Reshaping an antibody interface on a lupin phytocyanin domain

A protein surface built mostly of loops poses a particular chemical problem. It mixes exposed backbone groups, small nonpolar patches and charged side chains, and a binder must cover them while making up for the hydrogen bonds they lose to water. Here the surface belongs to a phytocyanin domain-containing protein from Lupinus, and the binder is an antibody Fv. All structures and binding effects described here are computed predictions, and none is a measurement.

Target sequence: MVASMLFSMLVFYLKMVHAETYTVGDERGWTYNLAGWTEGKHFKIGDRVVFKYDPRKYDVVVIIGNKKAYDECITPAETVVYNTGNDEFLLSGGVNYFISNIPGQCEAGLKLAIETE

Starting antibody: VH: DVQLQESGPSLVKPSQTLSLTCSVTGDSDELDVWSWIRKFPGNRLEYMGYVAIGGVTRYNPSLKSRISITRDTSKNQYYLDLNSVTTEDTATYYCANNLGGYWGQGTLVTVSA VL: DIVLTQSPATLSVTPGNSVSLSCRASQSVSNSLHWYQQKSHESPRLLIKFASSLLSGIPSRFSGSGSGTDFTLSINSVETEDFGMYFCQQDNNNQVTFGGGTKLEIK

Predicted complex (target, then binder):
């Protein structure tokens, strides 16, 4: 009982210590054609991604595990739209899809898929 | 600074194609979506559609079979073609990047025999 | 289709008084609701983006609130230059629709 609880607490602590924070697009920020930015990165559940941009120009939504909505640039009903210019998301398991909800932007290439290992 | 200006006929006969031009001046690199919006008599606004960077278009379903929006980047212009017009298409037509806050002055088009 | 219902259709106010204009969506649009002013013989003027974000150059007497389905545009101490039409617009679910408008007129 006690040893199992201590092991679980240690595993949780190690996951928290090893979490990474990524600024999407690095110095470019959230903008068009970022698919290449993910190359060489190893995203894990609980890593944080930060979307930086001019909030007068862009927004961002996340679509967990819905490839059809991502490919078709559809924001599902009741999806929360973020527009702070500095939006943070914890990565979930599977593929985390990010698109712009502003008409035309996702179709023009303002989208990004981030798969956790 | 970006400026938009509509041009085209002010009178079109029923069954013809309404063709309008939006001329864009200033730093057009700020625009990523080129939209057309119209205002009917009685102050009802309707979003007609857009063309985005890369050439992808999306149209209001009510106009889908009649509308075409295109862009000529070499002339810094984009265009509205609306086929088979009726008197119900009488409106003031605006070119815009509406969420950027850039609007043309609007042009009244009357559809009348 | 997402329908935006604006109320009241006409609002008469004496300059100096404050008003609130309502926009109600037929389904949630999150914060993707924007407000425009249009005066006679002018193009629409974007006032507020994303429910509450005031555009640069818009007087601070304008403010917006709401999320989901119920949104409000407020004008503190209406000035004579504020009279005209006000429209809400949403762009959620790859659809762009406008409300029917509220006419703000002098009492």
């Amino acid at each position: 009982m006690v040893a199992s609880m201590l092991f679980s607490m240690l595993v949780f602590y190690l996951k928290m210590v090893h979490a990474e924070t990524y600024t999407v697009g690095d110095e470019r920020g959230w903008t068009y054609n970022l698919a290449g930015w993910t190359e060489g990165k190893h995203f894990k559940i609980g890593d944080r991604v930060v979307f930086k941009y001019d909030p007068r120009k862009y927004d961002v939504v996340v679509i967990i595990g819905n490839k059809k909505a991502y490919d078709e640039c559809i924001t599902p009903a009741e999806t929360v739209v973020y527009n702070t210019g500095n939006d943070e998301f914890l990565l979930s398991g599977g593929v985390n899809y990010f698109i712009s909800n502003i008409p035309g932007q996702c179709e023009a290439g303002l989208k990004l898929a981030i798969e956790t290992e | 600074d970006v400026q938009l200006q509509e041009s085209g006929p002010s009178l079109v006969k029923p069954s013809q194609t309404l063709s309008l031009t939006c001329s864009v001046t200033g730093d057009s690199d700020e625009l990523d979506v080129w939209s057309w919006i119209r205002k009917f008599p009685g102050n009802r606004l309707e979003y007609m559609g857009y063309v985005a960077i890369g050439g992808v278009t999306r149209y209001n379903p009510s106009l889908k079979s009649r509308i075409s929006i295109t862009r000529d980047t070499s002339k810094n212009q984009y265009y509205l073609d609306l086929n088979s017009v009726t008197t119900e298409d009488t409106a003031t037509y605006y070119c815009a990047n509406n969420l950027g806050g850039y609007w043309g002055q609007g042009t009244l088009v009357t559809v009348s025999a | 289709d997402i329908v935006l219902t604006q109320s009241p259709a006409t609002l008469s106010v004496t300059p100096g008084n404050s008003v609130s204009l309502s926009c109600r969506a037929s389904q949630s649009v999150s914060n993707s609701l924007h407000w425009y002013q249009q005066k006679s013989h002018e193009s629409p003027r974007l006032l507020i983006k994303f429910a509450s974000s005031l555009l640069s150059g818009i007087p601070s007497r304008f403010s917006g609130s709401g999320s989901g389905t119920d949104f409000t545009l407020s004008i503190n101490s209406v000035e004579t230059e504020d009279f005209g039409m006000y429209f809400c617009q949403q762009d959620n679910n790859n659809q762009v629709t406008f409300g029917g408008g509220t006419k703000l007129e002098i009492k």

Residues are numbered sequentially along each chain, not by an antibody scheme. Antibody residues are labelled heavy or light, and all others belong to the target. Each round tests a mutation against the parent sequence, meaning the best design so far.

1. Light Asn92Arg changes a CDR-L3 residue that only grazes target Thr75 and Asn101. The mutation is expected to enhance affinity and enters the parent sequence. Arginine donates a hydrogen bond to the backbone of Thr75 and lies against Ala77. Its long, flexible side chain probably reaches a stretch of loop that asparagine is too short to cover.

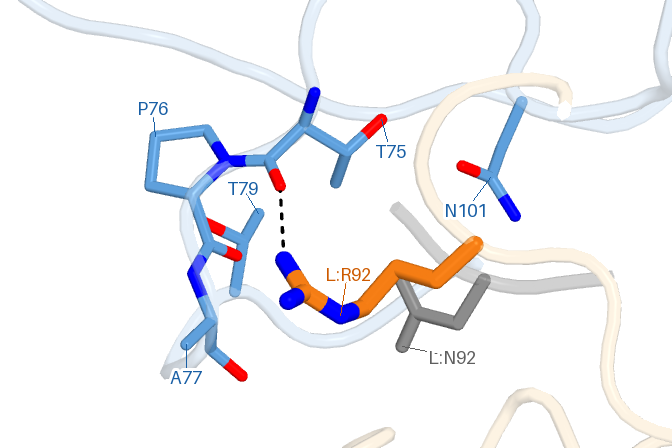
Light Asn92Arg, with the old side chain in gray, the new one in orange, and target residues including Thr75, Ala77 and Asn101 in blue. In every panel, a dashed line is a polar contact in that particular model; a bond that most other predictions lack is treated as absent in the text.

2. Heavy Asp32Glu lengthens a CDR-H1 side chain that both touches and hydrogen bonds to target Tyr32 and Gln105. Affinity is expected to fall sharply, so aspartate stays. Glutamate still touches Tyr32 but forms neither hydrogen bond, and contacts shift elsewhere in both chains. The charge is the same, which suggests that one extra methylene carries the carboxylate out of position.

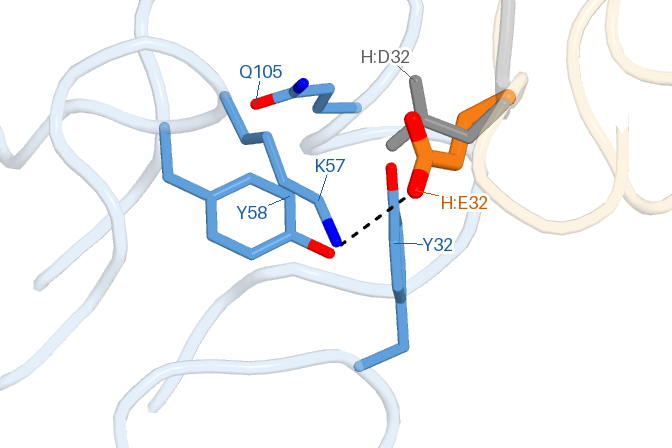
Heavy Asp32Glu with target Tyr32, Lys57, Tyr58 and Gln105.

3. Heavy Leu99His alters a CDR-H3 residue that has no consistent contact with the target in the current parent sequence. Histidine is expected to enhance affinity and is carried forward. It hydrogen bonds to the backbone of target Arg56 and rests against Ile102. The imidazole ring likely helps because it offers both a flat face and polar nitrogens, whereas leucine cannot form a side-chain hydrogen bond.

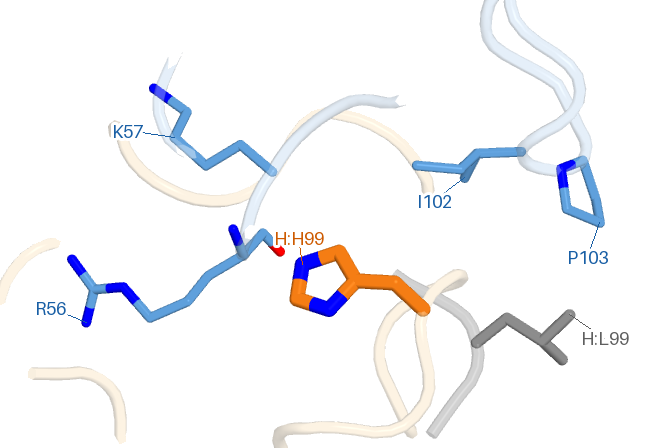
Heavy Leu99His with target Arg56, Lys57, Ile102 and Pro103.

4. Light Ser30Pro replaces a CDR-L1 serine that hydrogen bonds to the backbone of target Thr79. Predicted affinity is essentially unchanged, and serine is retained. Proline gives up the bond but lies along Ala77, Glu78 and Thr79. The added surface contact may roughly repay the lost polar interaction.

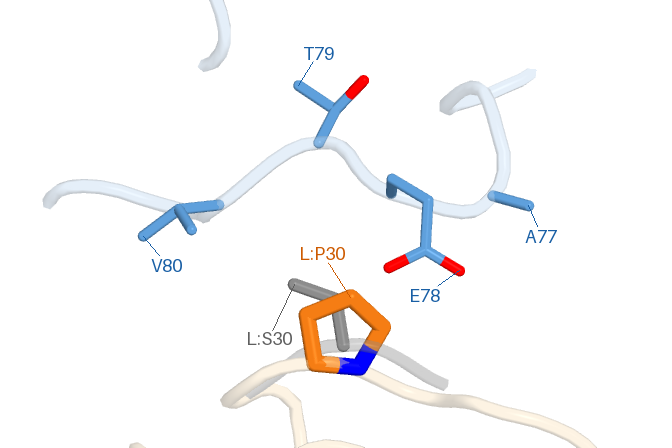
Light Ser30Pro with target Ala77, Glu78, Thr79 and Val80.

5. Heavy Ala52Ser adds a hydroxyl to a CDR-H2 methyl group that sits against target Gly104. This is expected to reduce affinity greatly, and the parent sequence keeps alanine. Serine only brushes Gly104 and Ala108 and gains no hydrogen bond to the target. Glycine allows a very close approach, and a hydroxyl in such a spot probably sheds water without finding a new partner.

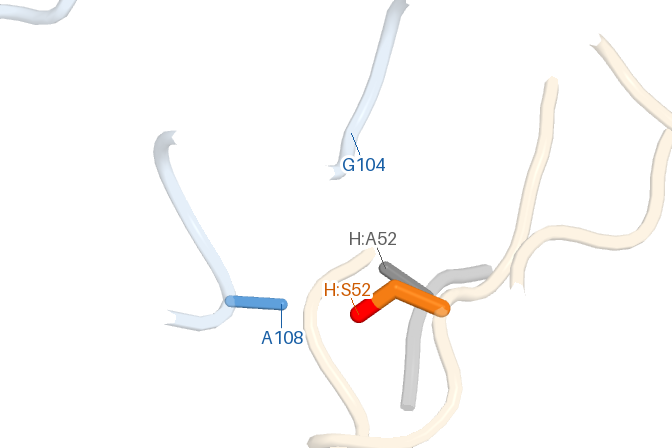
Heavy Ala52Ser with target Gly104 and Ala108.

6. Heavy Asp32Thr puts a neutral, branched residue in place of the aspartate bonded to target Tyr32 and Gln105. A large loss of affinity is predicted, and the mutation is dropped. Threonine keeps only a contact with Tyr32. Light Arg92 leaves Ala77, while new contacts to Lys57 and Glu78 appear elsewhere. Both glutamate and threonine lose the same hydrogen bonds, so this position seems to need a carboxylate at just the reach of aspartate.

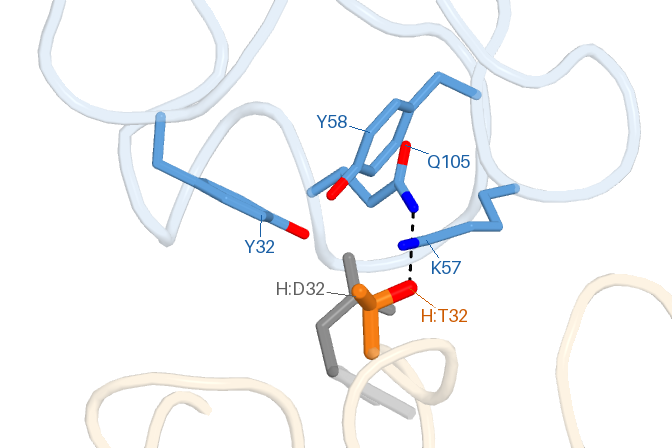
Heavy Asp32Thr with target Tyr32, Lys57, Tyr58 and Gln105.

7. Heavy Tyr50Gln removes a CDR-H2 aromatic residue that covers target Pro103 and Gly104 and hydrogen bonds to Glu107 and the Gly104 backbone. The change is expected to reduce affinity severely, so tyrosine remains. Glutamine touches Pro103 and bonds to its backbone, but loses the other partners. Elsewhere, heavy Glu30 gains contact with Lys57 but comes near the like-charged Asp54. A flexible amide probably cannot replace a rigid ring that covers the loop and also positions a hydroxyl.

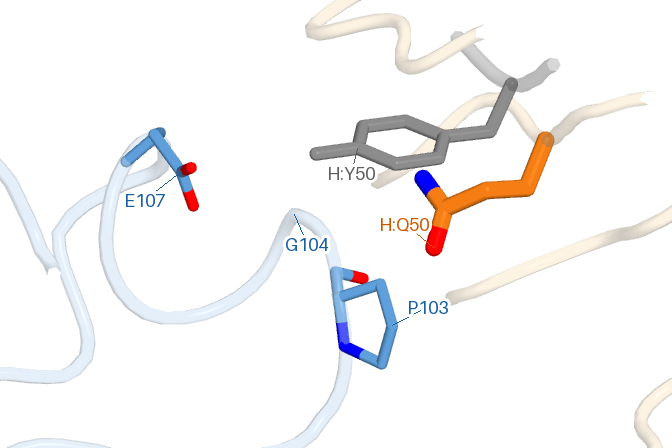
Heavy Tyr50Gln with target Pro103, Gly104 and Glu107.

8. Light Phe50Leu swaps a CDR-L2 ring, in contact with target Asp59, Val81 and Asn83, for a smaller aliphatic group. Leucine is expected to enhance affinity and joins the parent sequence. It keeps Val81 and Asn83 and no longer touches Asp59. The contacts alone do not explain the gain, but leucine may fit more comfortably against valine while leaving the aspartate open to water.

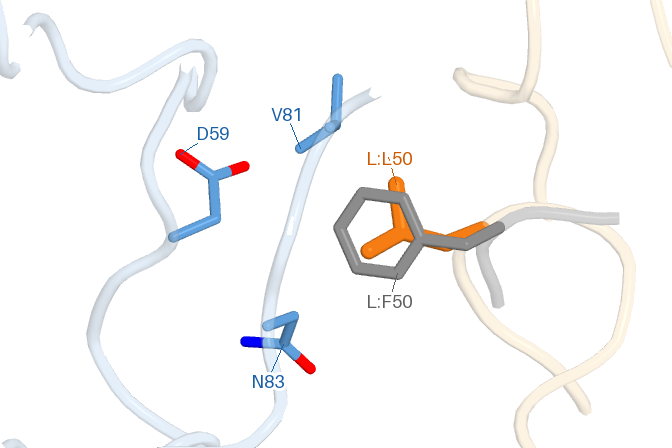
Light Phe50Leu with target Asp59, Val81 and Asn83.

9. Light Leu50Lys introduces a positive charge where leucine meets target Val81 and Asn83. The mutation is expected to reduce affinity, and leucine is kept. Lysine forms a salt bridge with Asp59 and still touches Asn83, but both it and light Asn31 lose their packing against Val81. A salt bridge must compete with water, and this one is apparently worth less than the nonpolar contact given up.

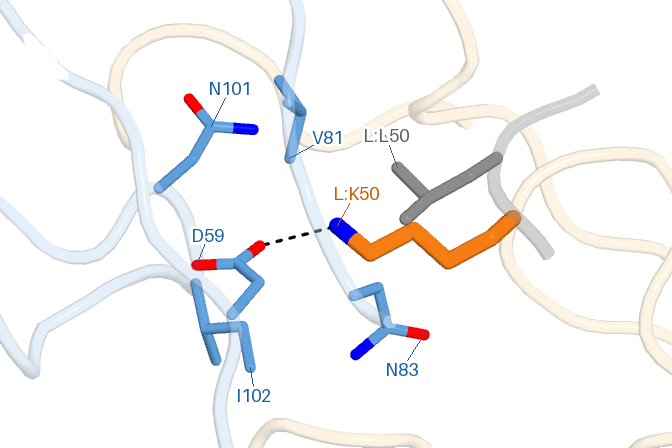
Light Leu50Lys with target residues including Asp59, Val81 and Asn83.

10. Light Asp91Gly deletes a CDR-L3 side chain that leans on target Pro103. No clear change in affinity is expected, and the parent sequence stands. Glycine makes only glancing contact with Asn101 and Pro103, while light Asn94 gains a contact with Glu107. The aspartate has no polar partner on the target, which may be why it can be spared.

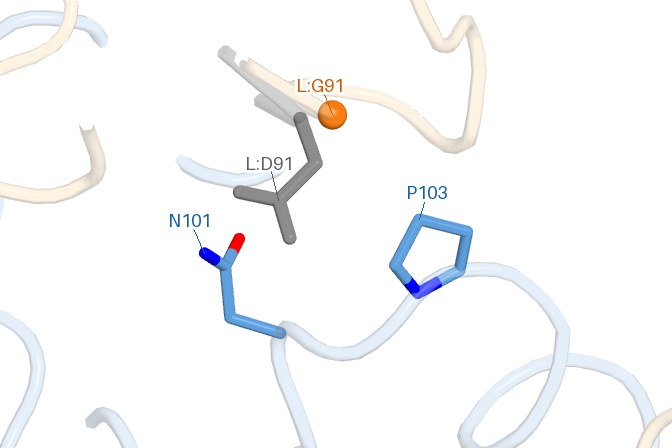
Light Asp91Gly with target Asn101 and Pro103.

11. Heavy Val33Leu enlarges a CDR-H1 residue that nestles against target Gly104. The model predicts much weaker binding, so valine stays. Leucine contacts Pro103 instead, and two backbone hydrogen bonds disappear: heavy Asn98 to Pro103 and heavy His99 to Arg56. The longer side chain probably crowds a tight junction and displaces the neighbouring CDR-H3.

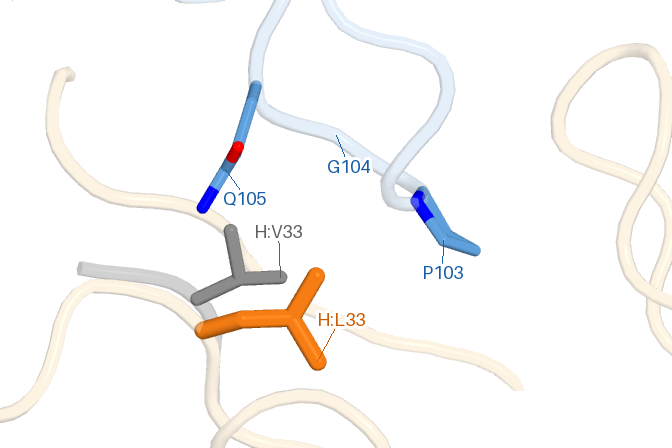
Heavy Val33Leu with target Pro103, Gly104 and Gln105.

12. Light Asp91Leu places a hydrophobic group of similar shape where aspartate touches target Pro103. Affinity is expected to stay about level, and the mutation is not adopted. Leucine makes the same contact with Pro103. Since aspartate, glycine and leucine all fare alike, this side chain seems to contribute little, even though it touches the target.

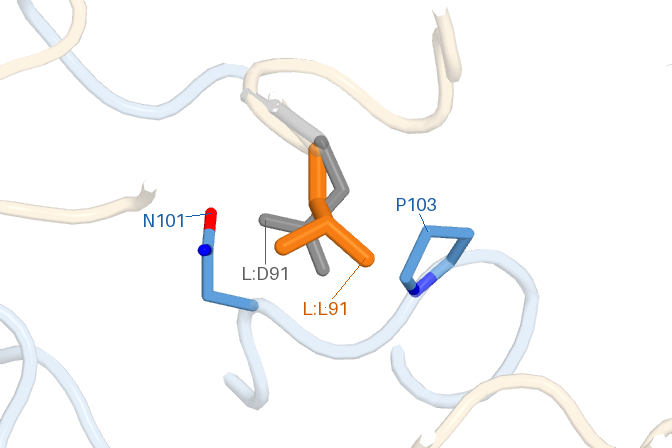
Light Asp91Leu with target Asn101 and Pro103.

13. Light Arg92Leu removes the charge from the residue that bonds to the target Thr75 backbone and touches Ala77. The predicted effect on affinity is neutral, and arginine remains in the parent sequence. Leucine loses the hydrogen bond but lies against both Thr75 and Ala77. This suggests that positive charge is not essential here and that aliphatic contact can serve about as well.

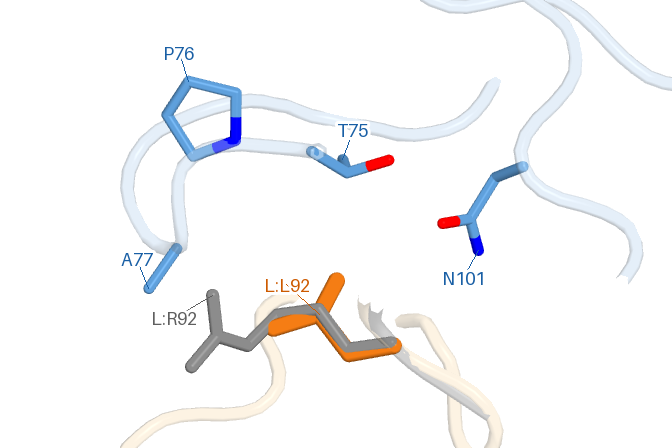
Light Arg92Leu with target Thr75, Pro76, Ala77 and Asn101.

14. Heavy Asn98Ile replaces a CDR-H3 amide that hydrogen bonds to the backbone of target Pro103. Little difference in affinity is expected, so asparagine is retained. Isoleucine makes no lasting contact with the target, and heavy His99 trades its bond to the Arg56 backbone for one to Gln105. That rearrangement may cushion the loss, or the original bond may simply be worth little.

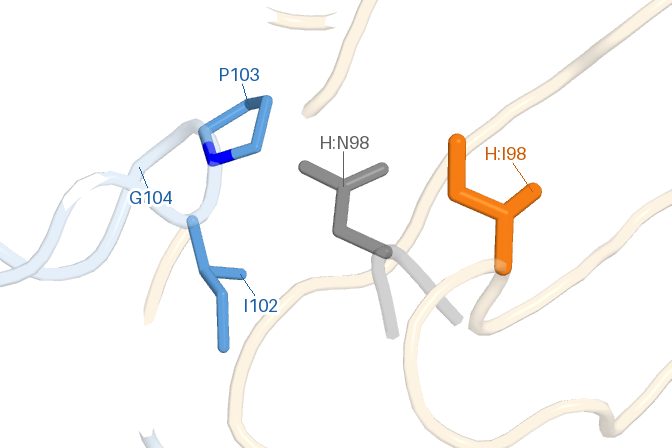
Heavy Asn98Ile with target Ile102, Pro103 and Gly104.

15. Heavy Ile53Val trims one carbon from a CDR-H2 residue that rests on target Tyr32. Computed affinity holds steady, and the parent sequence keeps isoleucine. Valine still meets Tyr32, so the branched portion common to both side chains probably supplies the useful contact.

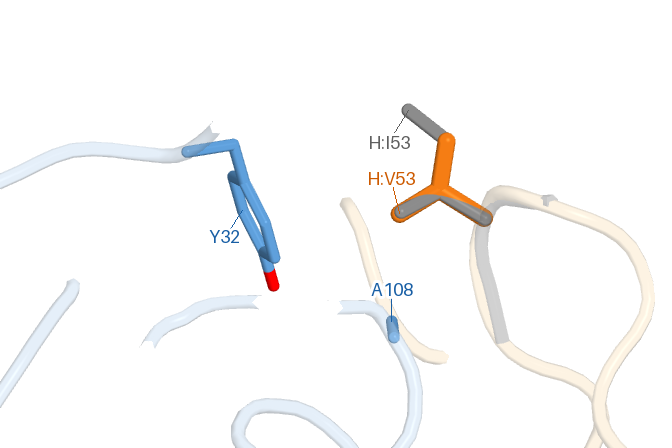
Heavy Ile53Val with target Tyr32 and Ala108.

16. Light Arg92Tyr puts an aromatic ring where arginine meets target Ala77 and the Thr75 backbone. Tyrosine is expected to reduce affinity and is set aside. It touches Thr75 and Ala77 and hydrogen bonds to the backbone of Pro76 and Ala77. These contacts look favorable and do not account for the result. Possibly a rigid ring adapts to this loop less easily than arginine or leucine.

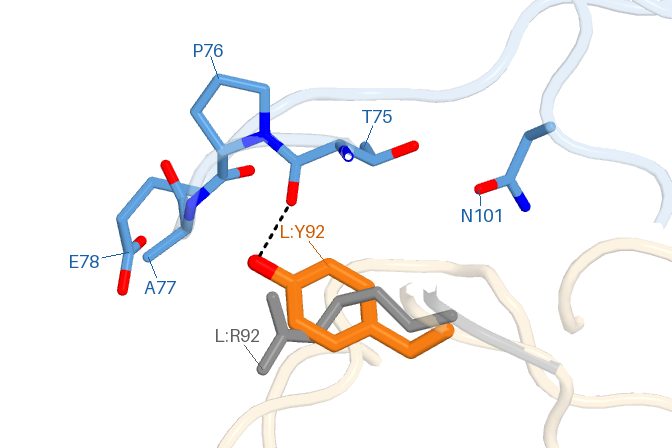
Light Arg92Tyr with target residues including Thr75, Pro76 and Ala77.

17. Light Arg92Ser shortens the side chain that reaches target Ala77 and bonds to the Thr75 backbone. Weaker binding is predicted, and arginine stays. Serine has no stable contact with the target, light Asn93 loses its hold on Ile74 and Thr75, and heavy His99 loses its bond to Arg56. Like the original asparagine, serine is probably too short to engage this loop.

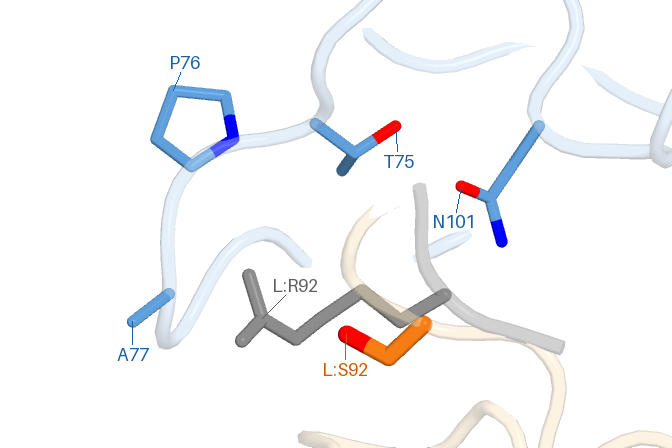
Light Arg92Ser with target Thr75, Pro76, Ala77 and Asn101.

The best design overall is the parent sequence established in round 8, which carries light Asn92Arg, heavy Leu99His and light Phe50Leu. It is expected to bind much more strongly than the starting antibody, and its interface is predicted with confidence.

Final antibody: VH: DVQLQESGPSLVKPSQTLSLTCSVTGDSDELDVWSWIRKFPGNRLEYMGYVAIGGVTRYNPSLKSRISITRDTSKNQYYLDLNSVTTEDTATYYCANNHGGYWGQGTLVTVSA VL: DIVLTQSPATLSVTPGNSVSLSCRASQSVSNSLHWYQQKSHESPRLLIKLASSLLSGIPSRFSGSGSGTDFTLSINSVETEDFGMYFCQQDRNNQVTFGGGTKLEIK

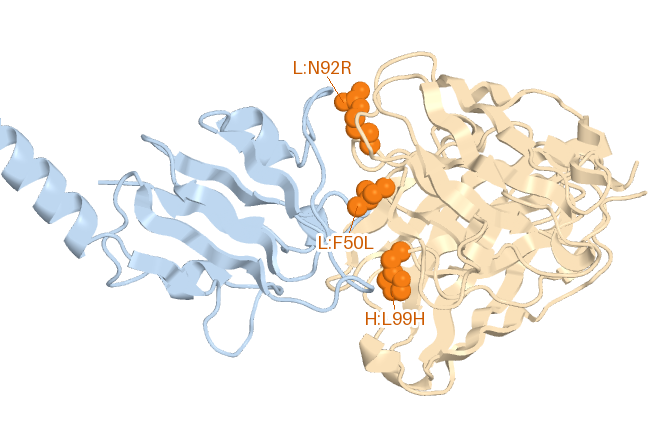
The whole final complex, with the target in pale blue, the antibody in pale orange and the side chains that differ from the start as orange spheres.

The predictions favor a binder that fits closely around target Pro103, Gly104 and Gln105, with Tyr32 and Glu107 alongside. Four heavy-chain positions appear to carry this part of the interface. Heavy 32 suits aspartate, for its hydrogen bonds to Tyr32 and Gln105, and heavy 50 suits tyrosine, whose ring covers the loop while its hydroxyl finds polar partners. Heavy 33 and 52 suit the compact nonpolar side chains of valine and alanine against Gly104.

Around that core, the predicted gains come from histidine at heavy 99, bonding to the Arg56 backbone, and from leucine at light 50, against Val81 and Asn83. Light 92 favors a non-aromatic side chain long enough to reach Ala77, either arginine or leucine. Light 30, light 91, heavy 53 and heavy 98 tolerate the substitutions tried, without gain.

The predictions argue against adding bulk or a hydroxyl beside target Gly104, changing the aspartate at heavy 32, or giving up the ring at heavy 50. They also disfavor short polar residues or tyrosine at light 92, and trading the Val81 contact for a salt bridge to Asp59. On this surface, a new polar contact is no guarantee of higher predicted affinity, and the fit of the side chain that makes it seems to matter as much.